Q: What chemical problem does this site pose? The target is a C2H2-type domain-containing protein from a Thermoprotei archaeon.

Target sequence: MMNTYIRLQNLEEHLNELERLGLIEVFKNKSLTIFTTRFTGKRFIVGNVKCPYCGEELEVFIVKRPAIGRYTVEQDVSHFKSHMDLKHKEEFERAWIRLVREPYQQGSWHIVKRYVCQKCGFKSRRYTDVLVHIITKHKFALY

Starting binder, a 64-residue miniprotein: MSREIINVGDIRVILIRGEEDGVEYAILDIFLPDGTIKLVFLLLDHPRAREIFETIVRELREAQ

Predicted starting complex, target first:
């Protein structure tokens, strides 16, 4: 247990050094932080997730997305999403994702739609955020 | 492409090495006990990046 904290500090020091040297960029998204060297125009496979219903292996990528003034970098789970939407939509959503309507913030008259992980309550206005959460935290297992 | 799982206490690390369009790359998927995830993606075409990456991997393996 104590060694885990010390090793996290060493790892963070190395990542900070890469950033200080200008060799990586850092992109933060809720529960995921991506440390990446600059890459050009394409996507890279960063793992696979296995469908829990039929066993199909579905690629997960790291990709660039347009953003104001440059780009952002995020995980792309579109293969997993397409597979679930086509093959297992009702089963998957019944078990894992619920759509709710709720105030933007406490006391607000503005109602928004949010997607909620039914296992642990993680929620986001973006469906794909909840998918990435489910894949990574609930052991749909990248490998 | 190769895969290795390195478990350091409560931390699970998946190390992936591969090559795309002639460029060698490496990935560390780091799953922290507080539920946060760090994904490290490196193209290993810069000597200093490769050096630091190999140091990280060595230290993780030694701590396993």
């Amino acid at each position: 247990m104590m060694n885990t904290y010390i090793r996290l500090q060493n790892l963070e020091e190395h990542l900070n050094e890469l950033e200080r040297l200008g060799l990586i960029e850092v992109f933060k998204n809720k529960s995921l932080t991506i440390f990446t060297t600059r890459f050009t125009g394409k996507r890279f496979i960063v793992g696979n997730v296995k469908c829990p219903y039929c066993g199909e292996e579905l690629e997960v990528f790291i990709v660039k997305r347009p953003a104001i003034g440059r780009y952002t970098v995020e995980q792309d789970v579109s293969h997993f999403k397409s597979h679930m939407d086509l093959k297992h939509k009702e089963e998957f959503e019944r078990a894992w994702i619920r759509l709710v309507r709720e105030p933007y913030q406490q006391g607000s008259w503005h109602i928004v739609k949010r997607y909620v992980c039914q296992k642990c309550g993680f929620k986001s206005r973006r469906y794909t955020d909840v998918l990435v959460h489910i894949i990574t935290k609930h052991k749909f297992a990248l490998y | 492409m190769s895969r290795e799982i390195i478990n350091v206490g409560d931390i699970r690390v998946i190390l992936i090495r591969g090559e795309e369009d002639g460029v060698e790359y490496a990935i560390l998927d780091i799953f922290l006990p507080d539920g946060t995830i760090k994904l490290v993606f490196l193209l290993l075409d810069h000597p200093r990046a490769r050096e630091i990456f190999e140091t990280i991997v060595r230290e993780l393996r030694e701590a396993q």

A: The site offers an exposed strand edge, whose backbone needs hydrogen-bonding partners, flanked by nonpolar side chains. The binder pairs its fourth strand with that edge and lays its helix against a target helix. All structures and effects on binding here are computed estimates, untested by experiment.

Q: The first design changes the binder's aspartate 29 to asparagine and isoleucine 56 to methionine. Asp29 grazes the target's Val46 and Leu142, while Ile56 rests on its Leu11 and His14. What happens?

A: The pair is predicted to improve binding and becomes the working design. Met56 also reaches the target's Leu15, while Asn29 still only grazes Val46. Fuller packing or removing a charge near nonpolar groups could be responsible.

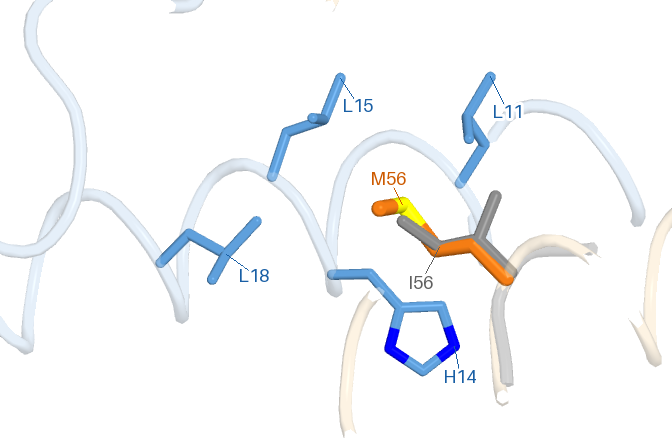
Isoleucine 56 to methionine near Leu11, His14 and Leu15, with the old side chain gray, the new one orange and target residues blue. The close-ups each come from a single predicted structure, whose polar contacts are dashed; the text goes by what most predictions agree on, which may be fewer bonds.

Q: What about aspartate 21 to glutamate with leucine 43 to isoleucine? Asp21 forms a salt bridge with the target's Lys42. Leu43 touches its Phe44 and hydrogen-bonds through the backbone to Thr37.

A: These are predicted to be tolerated, without gain, so the working design stays. The salt bridge and hydrogen bond survive, and Ile43 leans on Thr37 instead of Phe44. Both substitutions conserve the original chemistry.

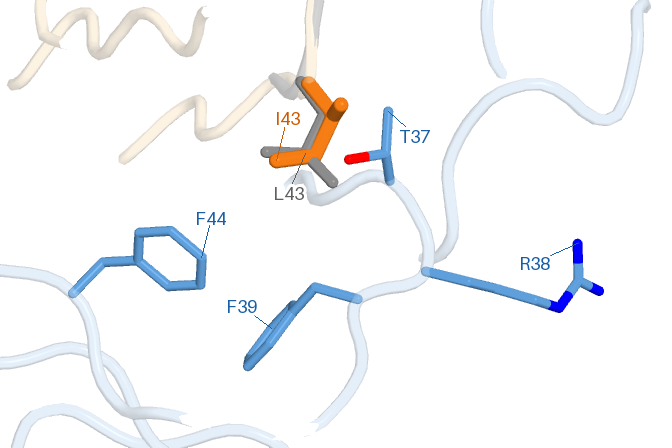
Leucine 43 to isoleucine beside the target's Thr37, Phe39 and Phe44.

Q: Next come leucine 39 to histidine and glutamate 59 to glutamine. Leu39 pairs with the target's backbone at Thr33 and Phe35 and touches Ile34. Glu59 hydrogen-bonds to its His14.

A: The combination is computed to be strongly unfavorable and is dropped. Gln59 keeps its bond. His39 contacts the target's Leu32 and Val46 and bonds to Gln75, but loses Ile34 and the pairing with Phe35. A polar ring may fit poorly here.

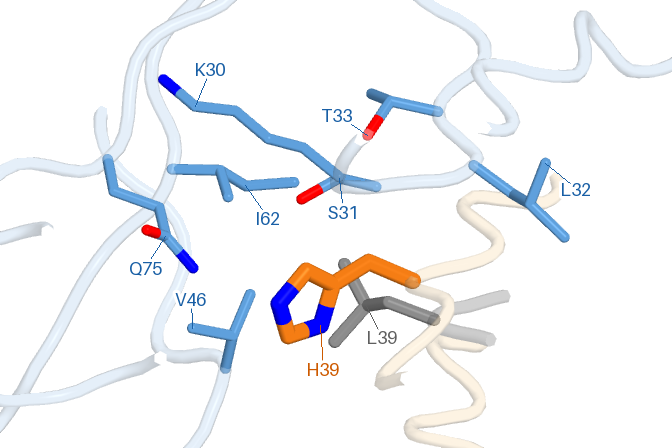
Leucine 39 to histidine among the target's Leu32, Thr33, Val46 and Gln75.

Q: Suppose we change lysine 38 to leucine and histidine 46 to tyrosine. Lys38 lies on the target's Phe35 and forms a salt bridge with Glu12. The binder's His46 touches target Leu23.

A: That is predicted to impair binding severely, and neither is kept. No reliable binding arrangement emerges, so new contacts are unknown. Leucine cannot form the salt bridge, but the tyrosine could also be at fault.

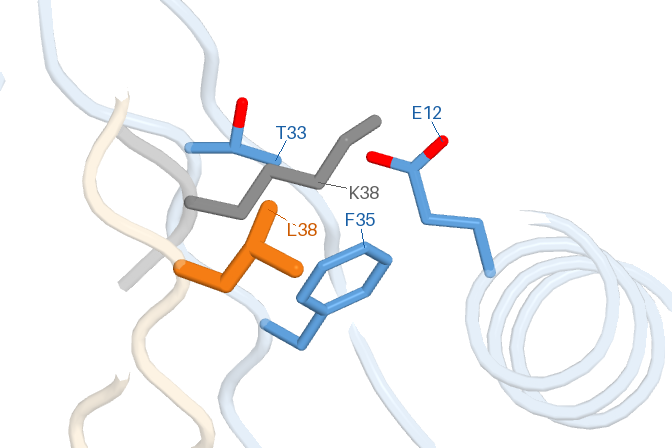
Lysine 38 to leucine near the target's Glu12, Thr33 and Phe35.

Q: And arginine 3 to tryptophan with glycine 35 to leucine? Arg3 rests on the target's Tyr143, and Gly35 lies just within reach of its Ser31 and Lys137.

A: This design is predicted to be highly damaging and is set aside. Its placement on the target is also uncertain. Glycine permits backbone shapes that leucine resists, which may matter at the start of the pairing strand, though the tryptophan's effect cannot be separated.

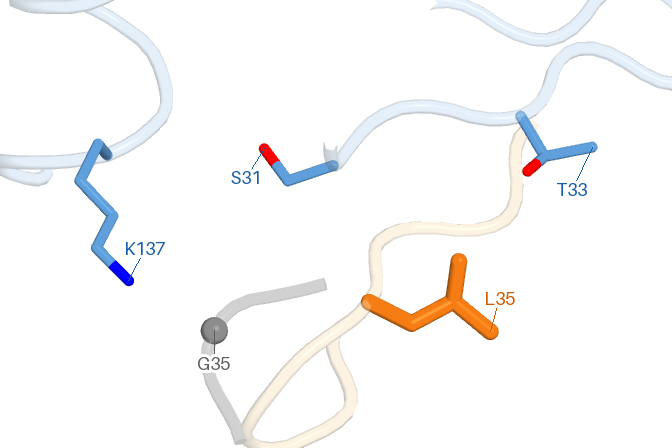
Glycine 35 to leucine, overlaid on the earlier design's pose, near the target's Ser31, Thr33 and Lys137.

Q: How about the binder's leucine 32 to tyrosine and alanine 49 to lysine? Leu32 only brushes the target's Leu8, as Ala49 does its Leu18 and Leu23.

A: Together they are computed to be favorable and join the working design. Tyr32 settles on Leu8, while Lys49 lies along Leu23 and hydrogen-bonds to the target's Thr37. Longer side chains plausibly close gaps, although some contacts disappear, including the salt bridge to target Lys42.

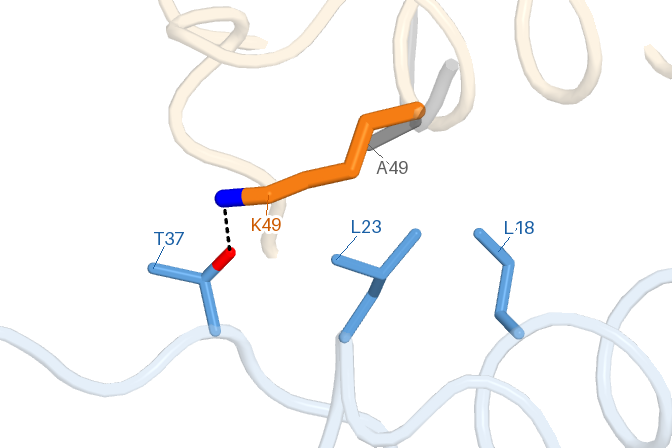
Alanine 49 to lysine beside the target's Leu18, Leu23 and Thr37.

Q: Tyr25, in the binder's third strand, sits against the target's Phe44. What does tyrosine 25 to tryptophan do?

A: It is predicted to impair binding, so tyrosine stays. The larger ring still meets Phe44, and the contacts offer no clear explanation.

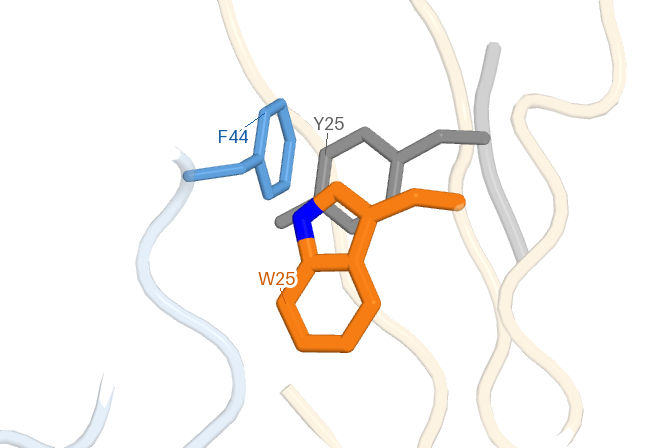
Tyrosine 25 to tryptophan against the target's Phe44.

Q: In the same strand, Ile27 touches the target's Val46. What about isoleucine 27 to valine?

A: The substitution is predicted to be advantageous and enters the working design. Val27 retains Val46, while the binder's Tyr25 and Arg3 gain hydrogen bonds to the target backbone at Ile45 and Tyr143. Its Met1 also meets Ile45. Removing one carbon may let the sheet sit closer.

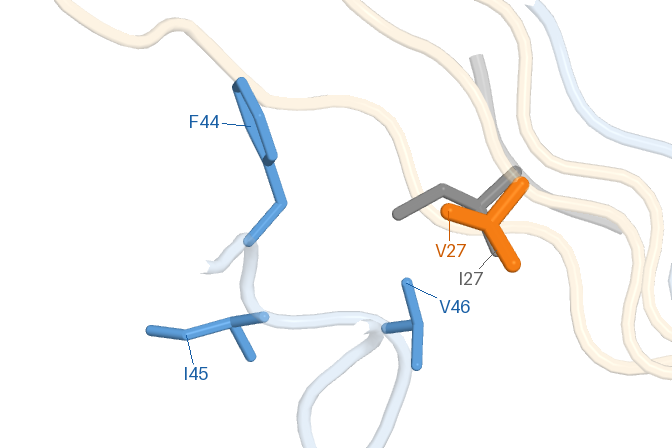
Isoleucine 27 to valine near the target's Phe44, Ile45 and Val46.

Q: Consider leucine 43 to asparagine with isoleucine 52 to leucine. Leu43 now covers the target's Thr37, Phe39 and Phe44, and Ile52 touches its His14 and Leu18.

A: The result is computed to be unfavorable, leaving the working design unchanged. Leu52 adds the target's Leu15, but Asn43 keeps only Thr37. A polar amide may be a poor neighbor for the aromatic rings, though either substitution could contribute.

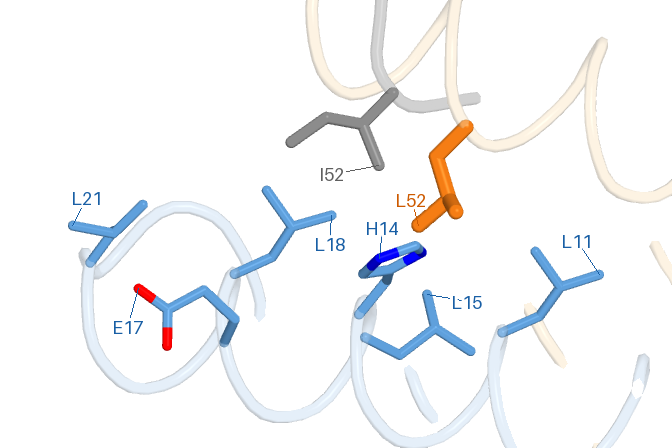
Isoleucine 52 to leucine facing the target's His14, Leu15 and Leu18.

Q: What follows from lysine 49 to isoleucine with isoleucine 52 to serine? Lys49 contacts the target's Leu23 and Thr37, and Ile52 its His14 and Leu18.

A: The pair is predicted to be tolerated but is not adopted. Ile49 touches both partners without the hydrogen bond, and Ser52 retains only Leu18. Neither that bond nor bulk at position 52 seems essential in this combination.

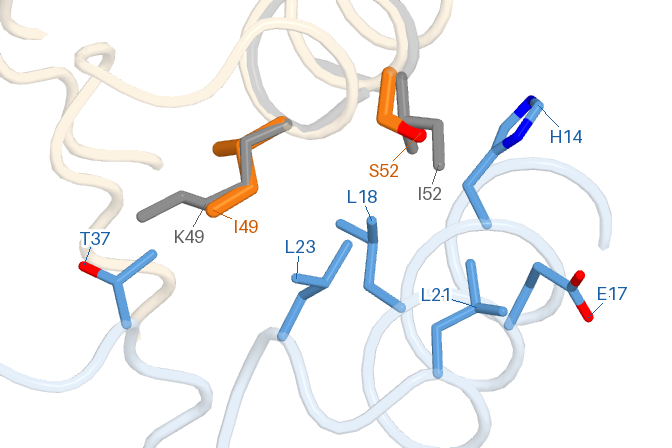
Lysine 49 to isoleucine and isoleucine 52 to serine near the target's His14, Leu18, Leu23 and Thr37.

Q: Take phenylalanine 41 to tryptophan with histidine 46 to asparagine. Phe41 pairs with the target's backbone at Phe35 and Thr37 and nestles among Thr36, Thr37, Phe39, Phe44, Val46 and Ile62. The binder's His46 touches target Leu23.

A: A large impairment of binding is predicted, and both are discarded. Trp41 keeps the same partners, but Asn46 nearly loses Leu23, and the binder's Tyr25 loses the target's Phe44 and Ile45. The bigger ring may push neighboring surfaces apart, though it is not tested alone.

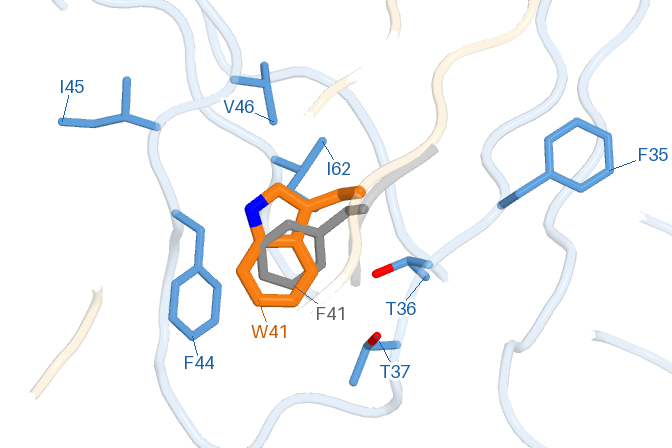
Phenylalanine 41 to tryptophan among the target's Thr36, Phe44, Val46 and Ile62.

Q: And valine 27 to asparagine with phenylalanine 41 to arginine? Both original residues touch the target's Val46, Phe41 from within that pocket.

A: These are predicted to be very damaging and are not retained. Asn27 merely skims the target's Ile45. Arg41 preserves the backbone pairing but packs only against Phe44. Polar and charged groups probably suit this nonpolar patch badly.

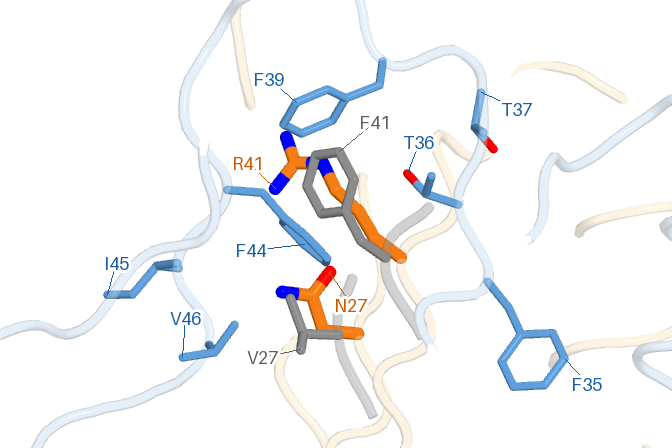
Phenylalanine 41 to arginine and valine 27 to asparagine near the target's Phe44, Ile45 and Val46.

Q: What of valine 8 to asparagine with leucine 43 to proline? Val8 lightly touches the target's Thr4, Arg7 and Leu8, while Leu43 covers its Thr37, Phe39 and Phe44.

A: This design is predicted to impair binding, so the working design stands. Asn8 hydrogen-bonds to Arg7, but Pro43 loses both aromatic partners, and the binder's Ile37 stops pairing with target Ser31. Proline, rigid and lacking a backbone NH, may distort the strand.

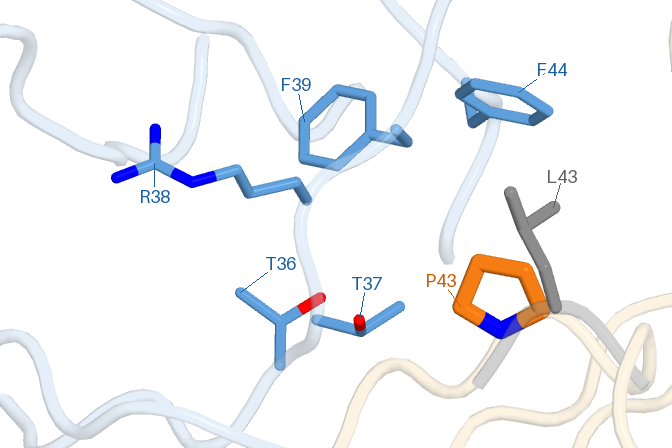
Leucine 43 to proline beside the target's Thr37, Phe39 and Phe44.

Q: Now isoleucine 30 to leucine accompanies glutamate 59 to glutamine. Ile30 touches the target's Leu11, and Glu59 bonds to its His14. How does that fare?

A: Both together are predicted to be tolerated, and the working design is unchanged. Those contacts persist, and Gln59 also touches target Asn10. The charge appears dispensable, which points to His39 as the likelier cause of the earlier loss involving Gln59.

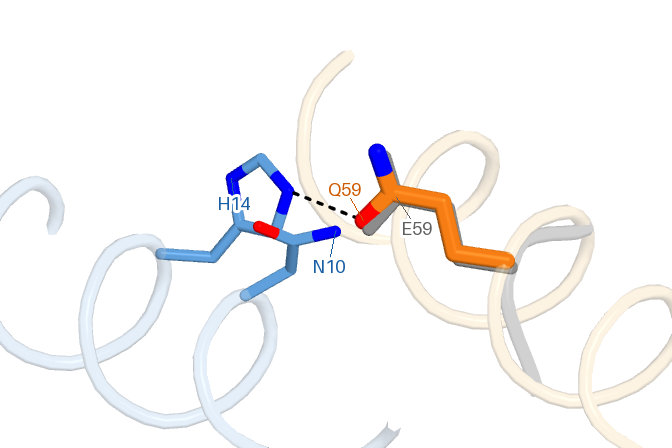
Glutamate 59 to glutamine near the target's Asn10 and His14.

Q: What about leucine 42 to alanine with leucine 43 to methionine? Leu42 rests on the target's Leu18, and Leu43 on its Thr37, Phe39 and Phe44.

A: The effect is computed to be about neutral, and neither is carried forward. Ala42 gives up Leu18, while Met43 keeps both aromatic partners and makes a backbone hydrogen bond to Thr37. Position 43 seems to accept several aliphatic shapes.

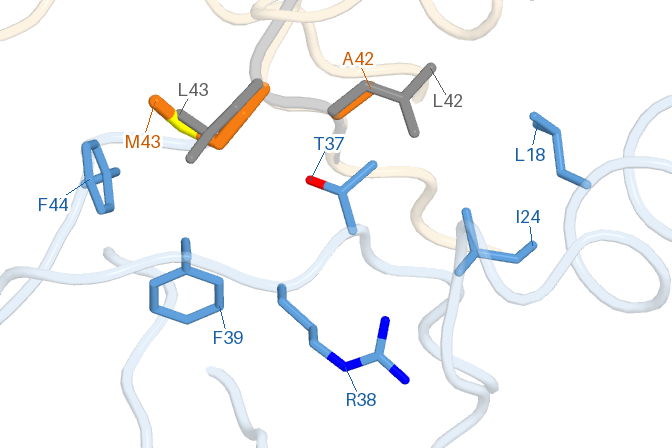
Leucine 43 to methionine and leucine 42 to alanine near the target's Leu18, Thr37, Phe39 and Phe44.

Q: Phe41 occupies the pocket lined by the target's Phe39, Phe44, Val46 and Ile62. What does phenylalanine 41 to glycine do alone?

A: It is computed to be strongly unfavorable, so phenylalanine remains. Gly41 keeps the backbone pairing and adds a bond to target Thr36, but leaves the pocket empty. Hydrogen bonds evidently cannot replace the buried ring.

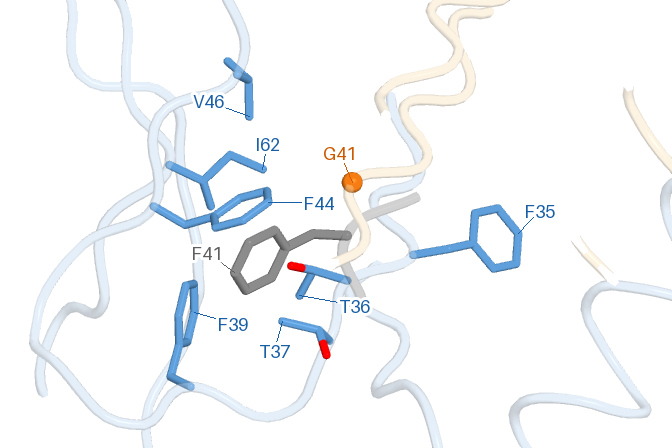
Phenylalanine 41 to glycine among the target's Thr36, Phe39, Phe44, Val46 and Ile62.

Q: Leu39 touches the target's Ile34 and Val46 while pairing with Thr33 and Phe35. What about leucine 39 to tryptophan?

A: This is predicted to impair binding greatly and is dropped. Trp39 keeps those contacts and reaches the target's Ile62 and Gln75, but the binder's Asn29 loses its hydrogen bond to the Val46 backbone. The ring probably crowds the interface.

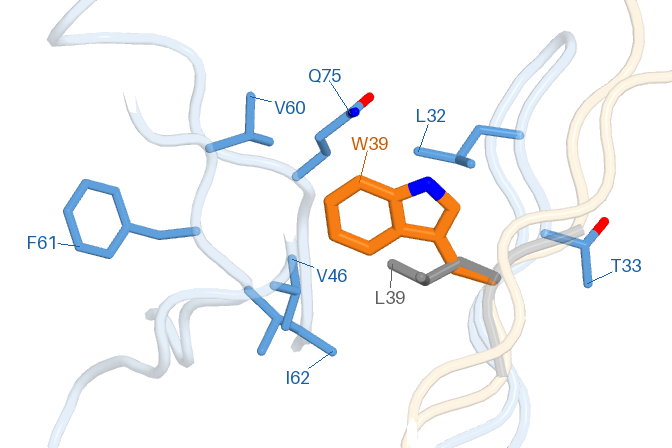
Leucine 39 to tryptophan near the target's Val46, Ile62 and Gln75.

Q: How do isoleucine 14 to glutamine and valine 27 to methionine fare? Ile14 lies against the target's Tyr143, and Val27 against its Val46.

A: They are predicted to be severely damaging and are left out. Gln14 trades Tyr143 for a hydrogen bond to the target's Leu142 backbone. Met27 still touches Val46, but the contacts gained with valine vanish. Extra length may undo that closer fit, although the glutamine could share responsibility.

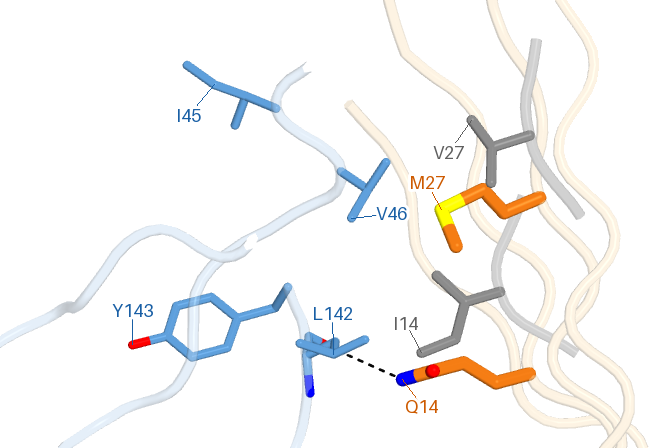
Valine 27 to methionine and isoleucine 14 to glutamine near the target's Val46, Leu142 and Tyr143.

Q: And leucine 39 to tyrosine, again replacing the side chain on the target's Ile34 and Val46?

A: The substitution is computed to be highly unfavorable, and leucine stays. Tyr39 keeps Ile34 and reaches the target's Ile62 and Gln75 but loses Val46. The binder's Tyr25 and Asn29 lose their bonds to the target backbone. As with histidine and tryptophan, a rigid ring seems to fit this space poorly.

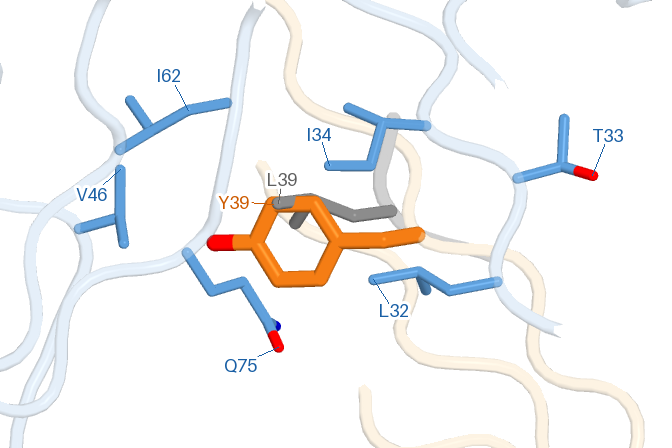
Leucine 39 to tyrosine among the target's Ile34, Val46, Ile62 and Gln75.

Q: Which design is best overall?

A: The working design with Val27, Asn29, Tyr32, Lys49 and Met56. It is predicted to bind far better than the starting design, and its interface is modeled with confidence.

Final sequence: MSREIINVGDIRVILIRGEEDGVEYAVLNIFYPDGTIKLVFLLLDHPRKREIFETMVRELREAQ

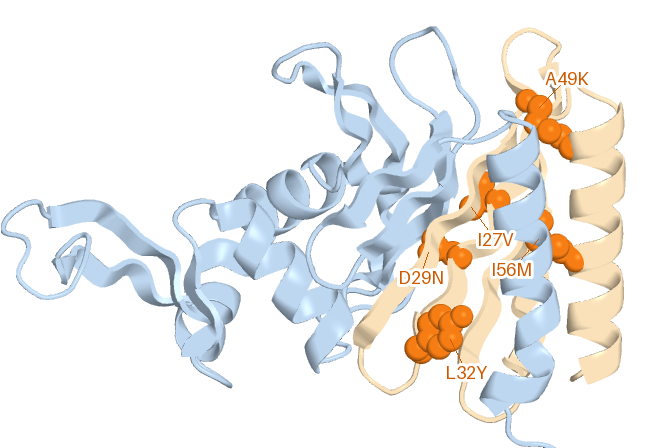
The final complex, with the target pale blue, the binder pale orange and side chains that differ from the start as orange spheres.

Q: What does this target want from a binder?

A: The predictions favor a strand that pairs with the target's edge from Ser31 to Thr37 through binder positions 37, 39 and 41. Phenylalanine at 41 fills the nonpolar pocket, and leucine suits 39. Beside them, valine at 27 is preferred to isoleucine, and tyrosine at 25 to tryptophan.

Evidence from paired substitutions is less certain. It supports an aliphatic side chain at binder position 43, methionine at 56 against the target helix, neutral asparagine at 29, longer side chains at 32 and 49, and a hydrogen-bonding partner for target His14 at 59. It also suggests preserving the binder's Gly35, Lys38 and His46.

The predictions argue against rings at 39, emptying the pocket at 41 and, more tentatively, tryptophan or arginine at 41, long or polar residues at 27, and asparagine or proline at 43. At the center of this interface, they favor a close fit over additional contacts.